# Fitting a nanobody to a helix and loop of a BLUF domain-containing protein

The surface covered by this nanobody lies on a BLUF domain-containing protein from Pirellulaceae. It consists mainly of a helix bearing charged and aliphatic side chains and an adjoining loop rich in aromatic and acidic ones.

Target sequence: MGQNNLENQLSRLIYCSETIKPLPMDGFMHIRRTTRDNNELNDITGLLAYGEGRFLQILEGSRDIVSETYARILDDPLHHSCCLIQFTSCSERFFDGWTMRHLTVQQDTLEQIGFFERFQPQLWSADRCLSFALKYSVWTGKNEADAHSALTAV

Starting nanobody: QVQLQESGGGLVQAGGSLRLSCAASGTIGYILVMGWYRQAPGKQREWVAGIFPDGSTSYADFVKGRFTISRDNAKNTVFLQMNSLKPEDTAVYYCNRFLVRRGETYDPWGKGTQVTVSS

Predicted structure:
């Protein structure tokens, strides 16, 4: 007799959005704090990138919790023009052991990891979004290795 | 469980070429995010090259265009073509996934494959 574990099925969601330009300082800090707190309580991992007035976020967690989290994002007045890029089941996390990685995107770093276009996640495939997130994480970890290694060991 | 098997190493003279292979058994899709690493005697293991979900690649600075990573999803295998080899490339070469993980950032390491470049 099989079990139905759809509520616990591990999933990955990728979306992008736009925000007010310039983003108020306390607006961005609120997004970072609220996202981190909710994700820790609900076992969500992933990445939140901000650049060029745009967000790209990757959420990994149970299907129902990721769905609920995205619904709250759609209602957040700091997000405009939300675009769902991918929502799929997955067998493992790419950002395991990491509550939510936050990045401010710099064009020089994009070019160093092989992205010669501007930060335009609304034009990227899901695979390109994942490759960006992984490459950027490797690049920042390499340049901050001692500090990040100590933090990721927790 | 996923098992990794490195092969293709050997002894070559400086300027020579080798092609390393990394065969993965286990979960399909495993090789979408793979890297090559190396460890010379008395040194820390260091990243050499990576291949990513969109098929794009990345290389350590010391590669300087001499190595090429590629994959064959049908055979669940990742390759490292090494050209213009130098004595400083002498090391044991390993493959592994590279994921952002807490604690151990890698699956258990395999035996690796020895590359020895004579001058």
């Amino acid at each position: 007799m099989g079990q139905n574990n759809l509520e616990n099925q591990l999933s990955r969601l990728i979306y992008c959005s736009e925000t007010i330009k310039p983003l108020p300082m306390d607006g961005f800090m609120h997004i970072r704090r609220t996202t981190r707190d909710n994700n820790e309580l609900n076992d969500i991992t992933g990445l939140l990138a901000y650049g060029e007035g745009r967000f790209l976020q990757i959420l990994e967690g149970s299907r129902d919790i990721v769905s609920e989290t995205y619904a709250r994002i759609l209602d957040d007045p700091l997000h405009h023009s939300c675009c769902l890029i991918q929502f799929t089941s997955c067998s493992e996390r790419f950002f395991d052991g990491w509550t939510m990685r936050h990045l401010t995107v710099q064009q020089d770093t994009l070019e160093q990891i092989g992205f010669f276009e501007r930060f335009q996640p609304q034009l990227w495939s899901a695979d390109r979004c994942l490759s960006f997130a992984l490459k950027y994480s490797v690049w920042t970890g390499k340049n901050e290795a001692d500090a990040h290694s100590a933090l990721t060991a927790v | 469980q996923v098992q990794l098997q490195e092969s293709g190493g050997g002894l070559v003279q400086a300027g020579g070429s080798l092609r390393l292979s990394c065969a993965a058994s286990g979960t399909i899709g495993y090789i979408l995010v793979m890297g090559w690493y190396r460890q010379a005697p008395g040194k820390q293991r260091e990243w050499v090259a990576g291949i990513f979900p969109d098929g794009s690649t990345s290389y350590a600075d010391f590669v300087k265009g001499r190595f090429t990573i590629s994959r064959d999803n049908a055979k669940n295998t990742v390759f490292l073509q090494m050209n213009s080899l130098k004595p400083e490339d002498t090391a044991v070469y390993y493959c592994n996934r590279f994921l952002v993980r807490r604690g151990e950032t890698y699956d258990p390491w395999g035996k690796g494959t020895q590359v020895t470049v004579s001058s």

Numbering is sequential along each chain and follows no antibody scheme. All structures and binding effects described here come from computation rather than measurement.

At the outset, the binder's second complementarity-determining region (CDR2) lies against the target helix from Asp127 to Lys135. CDR3 follows the target loop from Glu92 to Trp98 and also reaches the helix.

## Y30F+V33T+E104L

The Y30F+V33T+E104L variant is expected to bind about as well as the starting design, which is retained. Binder Thr33, more polar than valine, keeps target Leu134 but loses target Phe94, while binder Arg97 gains packing against target Glu92. Binder Phe30 only grazes the target, and position 104 still makes no lasting contact.

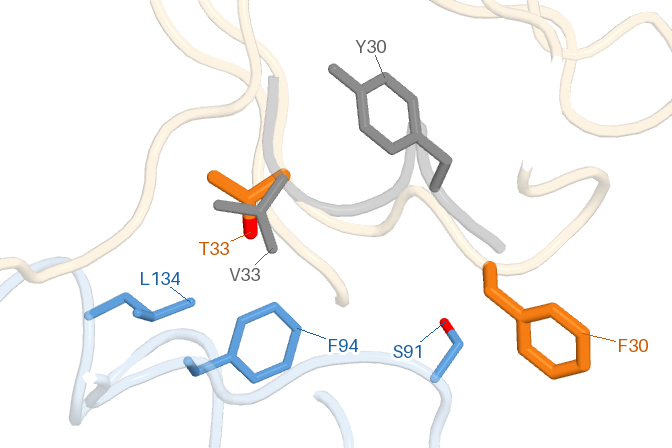
Y30F and V33T near target Ser91, Phe94 and Leu134, with the old binder laid onto the new pose, old side chains in gray, new ones in orange and target residues in blue. In every panel, a dashed line is a polar contact in that particular model; the description keeps to bonds found in a majority of the models.

## T27S+D54S

Against the starting design, T27S+D54S is predicted to give a far poorer binder, with no reliable pose. Binder Asp54 forms a salt bridge with target Arg128 and hydrogen-bonds to target Ser131, whereas binder Thr27 is peripheral. Serine cannot supply the charge, making D54S the likelier cause.

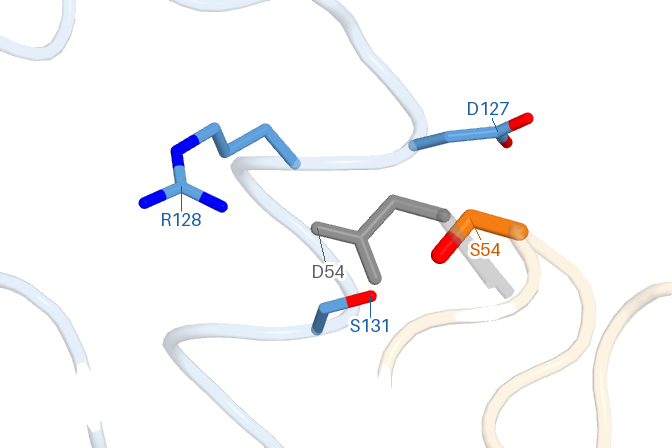
D54S, laid onto the earlier pose, beside target Asp127, Arg128 and Ser131.

## T57F+S58G

The T57F+S58G variant's predicted grip is tighter than before, making it the best design so far. Binder position 57 trades a backbone hydrogen bond to target Lys135 for a glancing touch, and position 58 remains unengaged. The pose shifts, bringing binder framework residue Trp47 onto target Val138. This nonpolar contact may account for a gain that the changed residues' own contacts do not explain.

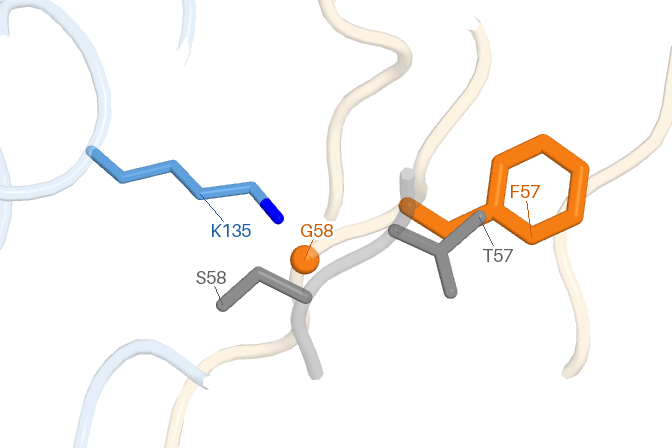
T57F and S58G near target Lys135.

## F52W+P53R+R102L

F52W+P53R+R102L is worth a look because it severely impairs modelled binding, leaving no convincing pose. Binder Phe52 and Pro53 normally fit against the target helix around Ser131 and Leu134, where larger side chains may find no room. The packing of binder Arg102 against target Gly97 and Trp98 is also at stake.

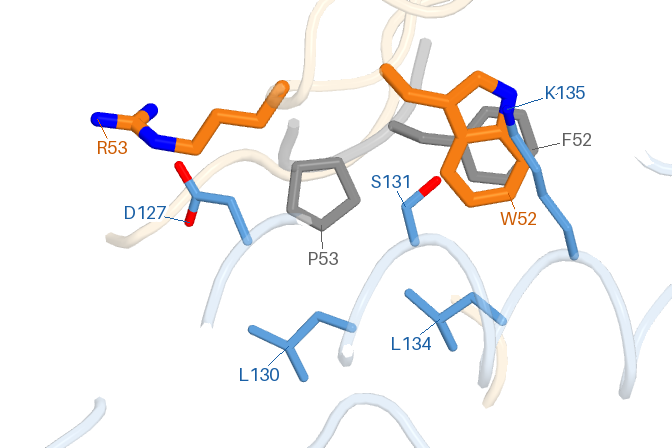
F52W and P53R with target Asp127, Leu130, Ser131, Leu134 and Lys135.

## F98M+V100P+E104R

The F98M+V100P+E104R variant is predicted to bind more avidly than the best design so far, and takes its place. Binder Arg104 forms a salt bridge with target Asp96 as the pose shifts and binder Arg101 loses its own. Binder Pro100, lacking an amide hydrogen, gives up valine's backbone bonds to the loop and rests on target Phe95 and Leu134. Binder Met98 touches the helix more lightly than phenylalanine does. Reversing a negative charge near an acidic loop plausibly helps, but the changes cannot be separated.

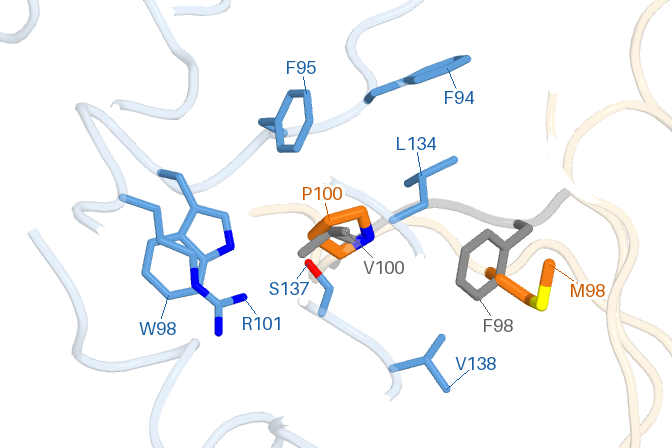
V100P and F98M with target Phe94, Phe95, Trp98, Leu134 and Val138.

## F52Y+D54F+G103L

Against the best design so far, F52Y+D54F+G103L is predicted to bind far more poorly, and no dependable pose emerges. Binder Phe54 cannot reproduce aspartate's ion pair with target Arg128, and binder Tyr52 adds a hydroxyl that may be costly to bury. The replaced binder Gly103 only skims the loop.

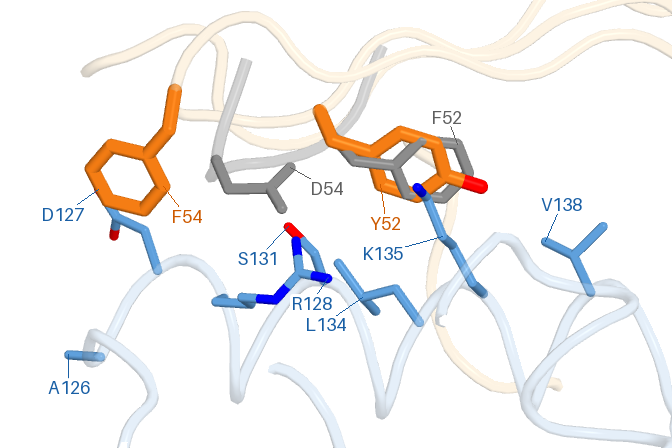
D54F and F52Y, laid onto the earlier pose, near target Arg128, Ser131, Leu134 and Lys135.

## L99F+R101I+Y106V

With L99F+R101I+Y106V, the computed grip is looser than before. In a shifted pose, binder Phe99 meets target Phe94 as leucine does, binder Ile101 gains packing against target Phe95 and Trp98, and binder position 106 stays free. These contacts do not explain the loss.

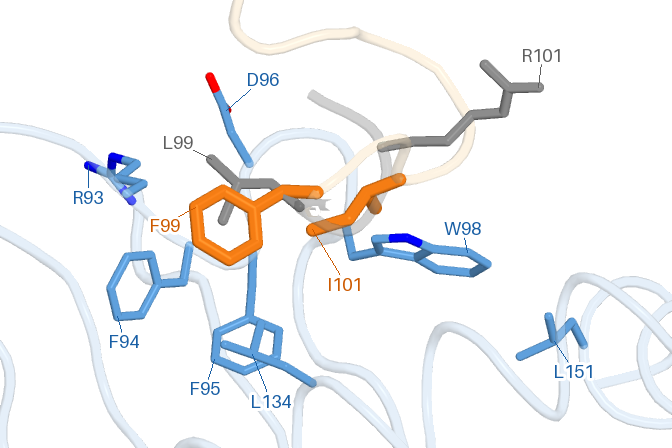
R101I and L99F with target Phe94, Phe95, Asp96 and Trp98.

## D54R+M98S+Y106M

D54R+M98S+Y106M merits attention because it sharply weakens predicted binding, with no trustworthy pose. Binder Arg54 would face target Arg128, probably turning attraction into repulsion. Of the other replaced binder residues, Met98 touches the helix lightly and Tyr106 has no regular partner.

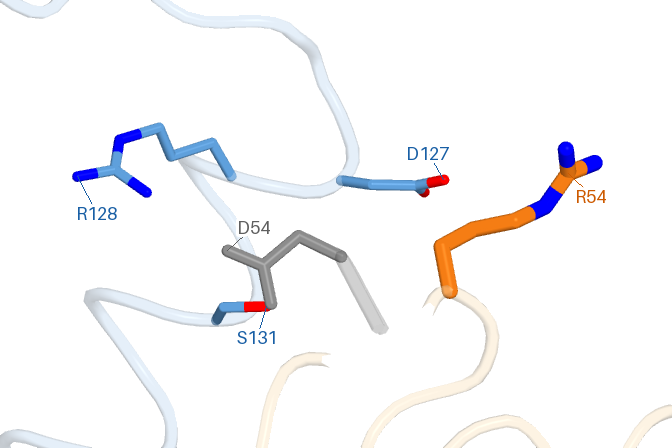
D54R, laid onto the earlier pose, beside target Asp127, Arg128 and Ser131.

## V33A+P53L

The V33A+P53L variant is expected to bind far less avidly than the best design so far, and cannot be placed with confidence. Binder Val33 and Pro53 both lean on target Leu134. Alanine offers less nonpolar surface, while leucine removes a ring that may hold CDR2 in shape.

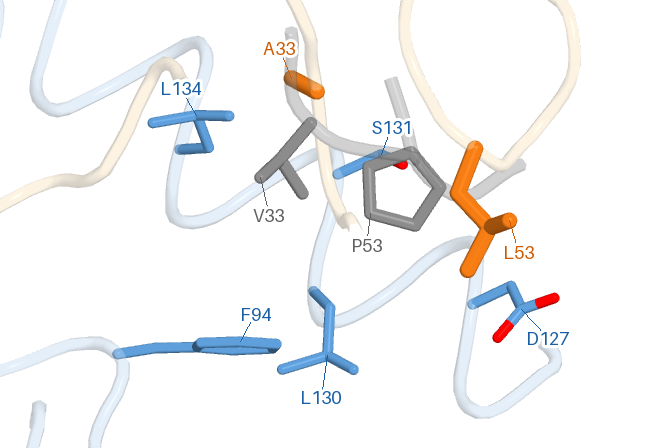
P53L and V33A with target Phe94, Leu130, Ser131 and Leu134.

## D54S+G103I

D54S+G103I is predicted to make a much poorer binder, with an uncertain pose. Serine at binder position 54 again forfeits the salt bridge to target Arg128. Replacing binder Gly103, close to target Asp96 and Gly97, may also restrict the CDR3 backbone.

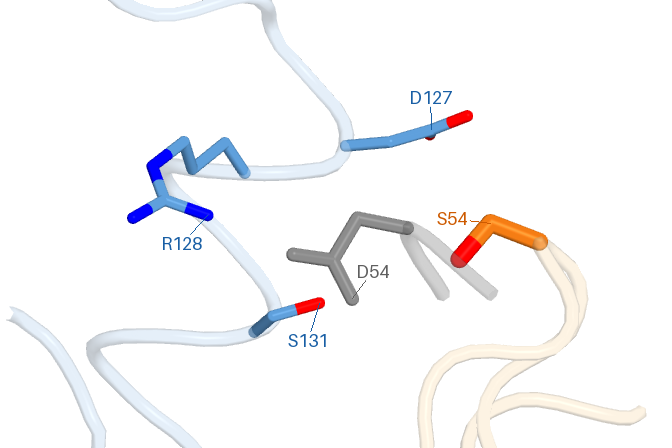
D54S, laid onto the earlier pose, near target Asp127, Arg128 and Ser131.

## F52E+P53L+R97E

The modelled grip of F52E+P53L+R97E is far looser than before, and no clear pose is found. The changes at binder positions 52 and 53 probably spoil nonpolar packing around target Leu134. Binder Glu97 would also set a like charge against target Glu92, arginine's salt-bridge partner.

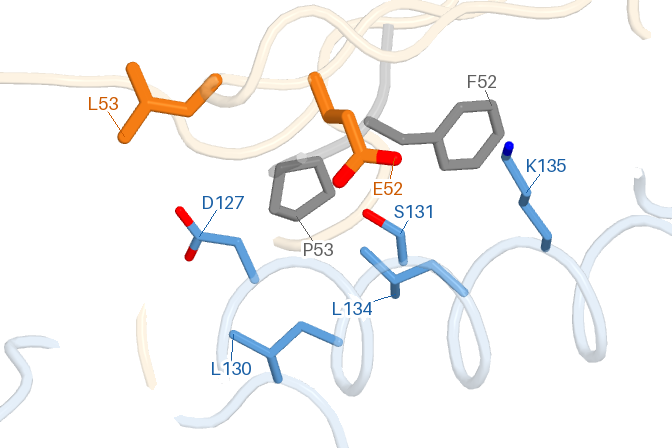
F52E and P53L, laid onto the earlier pose, with target Leu130, Ser131, Leu134 and Lys135.

## D54T+S56L+R102H

D54T+S56L+R102H is of interest because it greatly impairs computed binding, leaving the pose unresolved. Each change touches a polar link: binder Asp54 to target Arg128, binder Ser56 to target Lys135, and the backbone of binder Arg102 to that of target Asp96. Threonine's missing charge and leucine's missing hydroxyl may both contribute.

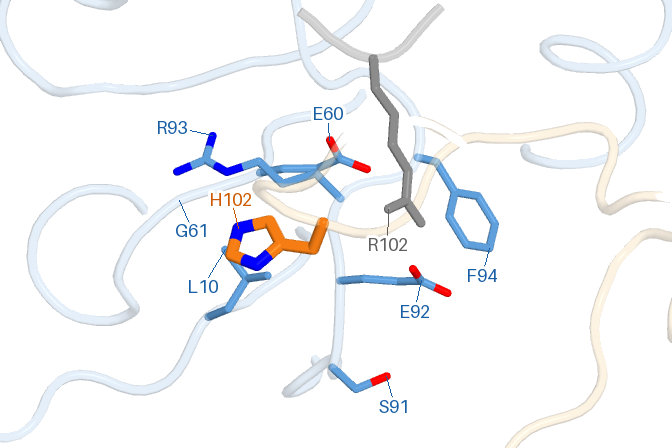
R102H, laid onto the earlier pose, with target Ser91, Glu92, Arg93 and Phe94.

## F52N+D54R

The F52N+D54R variant is expected to bind far less avidly than the best design so far, and has no credible pose. Binder Asn52 lacks the ring that covers target Leu134 and Lys135, and binder Arg54 probably repels target Arg128.

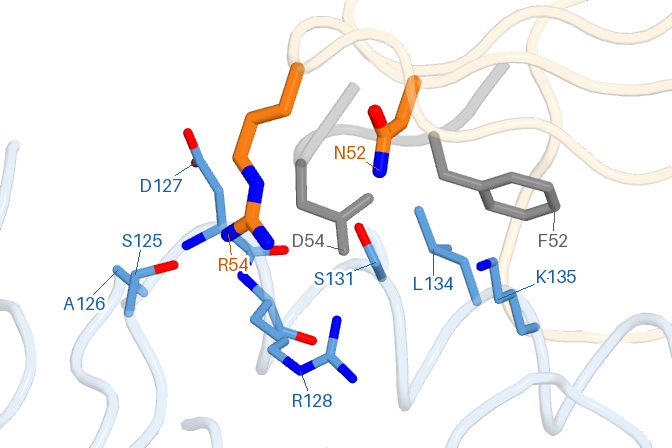
D54R and F52N, laid onto the earlier pose, near target Arg128, Ser131, Leu134 and Lys135.

## L99I+P100L+T105Q

Against the best design so far, L99I+P100L+T105Q is predicted to give a poorer binder. The pose shifts, and binder Leu100 restores backbone hydrogen bonds with target Phe94 and Asp96. Binder Ile99 still meets target Phe94, and binder position 105 stays unengaged. The contacts leave the decline unexplained: added hydrogen bonds do not guarantee a gain.

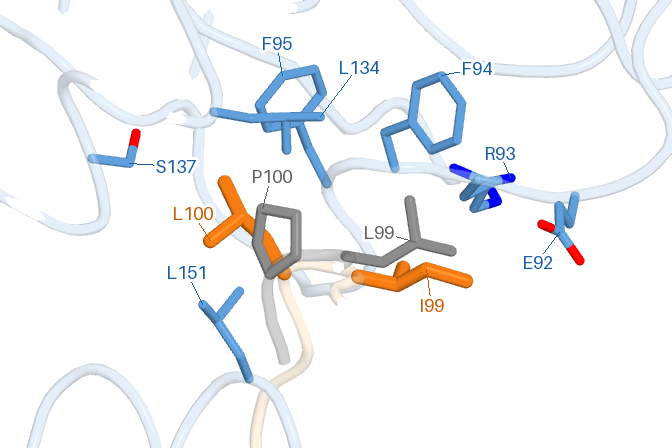
P100L and L99I with target Phe94, Phe95, Leu134 and Ser137.

## P53H+P100W+G103H

The P53H+P100W+G103H variant's predicted grip is much looser than before, with no well-defined pose. Binder Pro53 nestles against the helix, and binder Pro100 against target Phe95 and Leu134. Bulky aromatic replacements may crowd both sites while relaxing the loops' backbones.

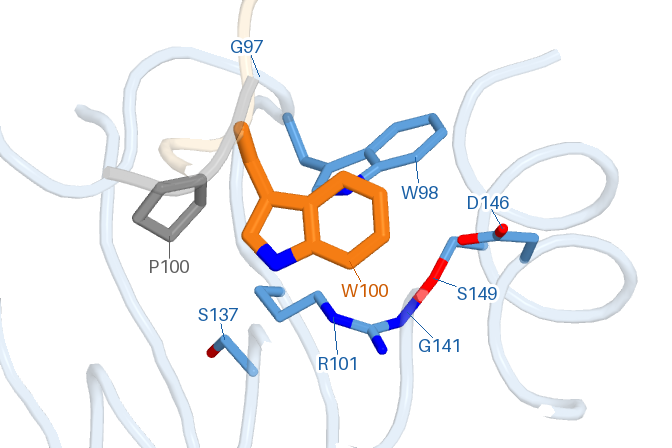
P100W with target Gly97, Trp98, Arg101 and Ser137.

## F52I+R101K+R104L

F52I+R101K+R104L deserves a look because it strongly reduces predicted binding, and its placement is unreliable. Binder Leu104 cannot form a salt bridge with target Asp96, and binder Ile52, though hydrophobic, may fit the helix less well than a flat ring. Lysine preserves the charge at binder position 101.

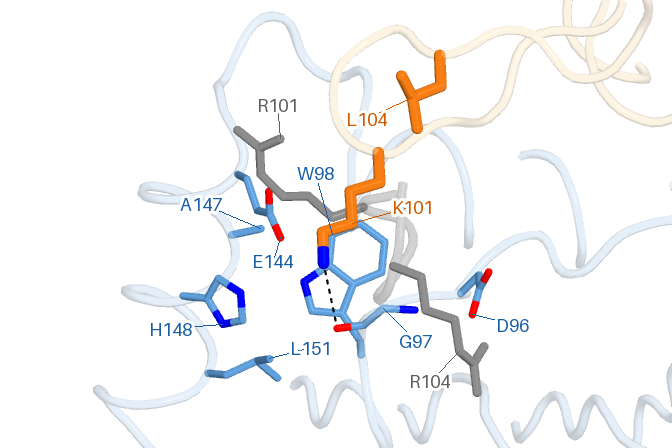
R101K and R104L with target Asp96, Gly97, Trp98 and His148.

## L99F+R101G+R102T

The L99F+R101G+R102T variant is expected to bind far less avidly than the best design so far. As the pose shifts, binder position 102 exchanges its backbone bond with target Asp96 for packing against target Trp98. Binder Phe99 keeps target Phe94, while binder Gly101 merely brushes the surface. The lost bond and a more flexible CDR3 may contribute.

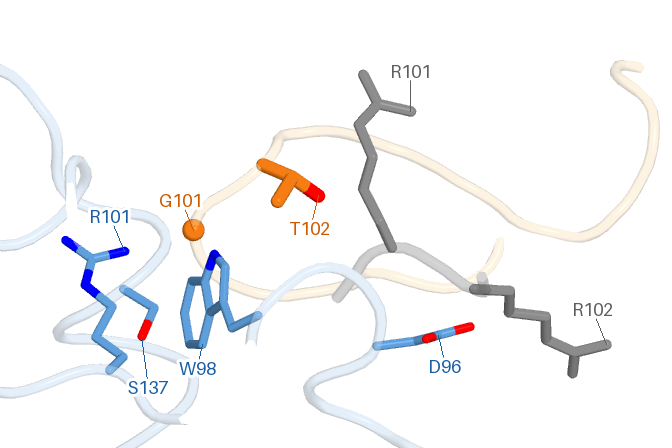
R101G and R102T near target Asp96, Trp98, Arg101 and Ser137, with the old binder laid onto the new pose.

## L32F+V33T+R101F

Against the best design so far, L32F+V33T+R101F is predicted to give a better binder, and is carried forward. Where arginine makes only fleeting contact, binder Phe101 settles among target Leu47, Phe95, Trp98, Arg101, Leu103 and Ser137, with backbone hydrogen bonds to target Trp98 and Ser137. In the shifted pose, binder Met98 packs against target Leu134 as binder Pro53 leaves it, and binder Pro100 gains target Phe94. Binder Phe32 and Thr33 make no lasting contact, so the ring's fit in this largely nonpolar site is the likeliest explanation, although R101F is not tested alone.

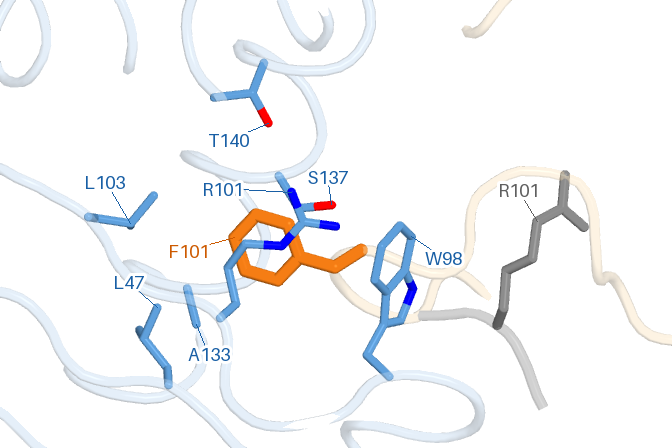
R101F among target Leu47, Trp98, Arg101, Leu103 and Ser137, with the old binder laid onto the new pose.

## What this target wants from a binder

The best design overall carries L32F+V33T+T57F+S58G+F98M+V100P+R101F+E104R. It is predicted to bind far better than the starting nanobody, with moderate confidence in the modelled interface.

Final sequence: QVQLQESGGGLVQAGGSLRLSCAASGTIGYIFTMGWYRQAPGKQREWVAGIFPDGSFGYADFVKGRFTISRDNAKNTVFLQMNSLKPEDTAVYYCNRMLPFRGRTYDPWGKGTQVTVSS

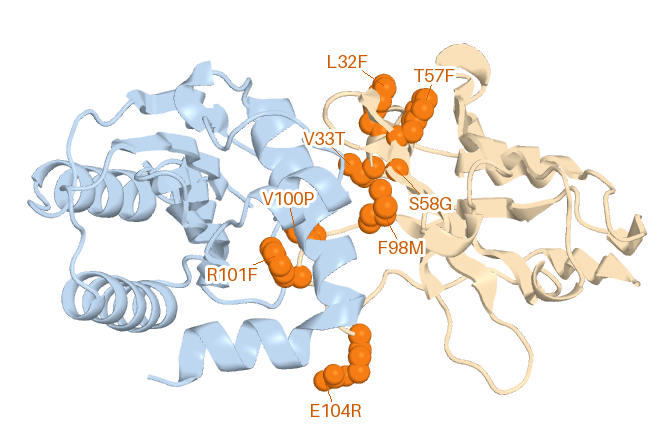
The final complex, with the target in pale blue, the binder in pale orange and side chains that differ from the start as orange spheres.

Against the target helix, the predictions favor keeping the binder's Phe52, Pro53 and Asp54: a flat nonpolar ring on target Leu134 and Lys135, a compact, rigid neighbor, and a carboxylate for target Arg128. Every variant altering this segment fares far worse, although each carries more than one change. Binder Ser56 adds a hydrogen bond to target Lys135, and binder Trp47 covers target Val138.

In CDR3, they favor a positive binder Arg97 opposite target Glu92, followed by a nonpolar stretch. Binder Met98, Leu99 and Pro100 cover target Leu134, Phe94 and Phe95, and an aromatic ring at binder position 101 reaches target Leu47 and Leu103. Variants with isoleucine, lysine or glycine there, alongside other changes, all lose ground.

The predictions argue against reshaping binder positions 52 to 54, placing like charges opposite target Arg128 or Glu92, and judging a change solely by the contacts it adds.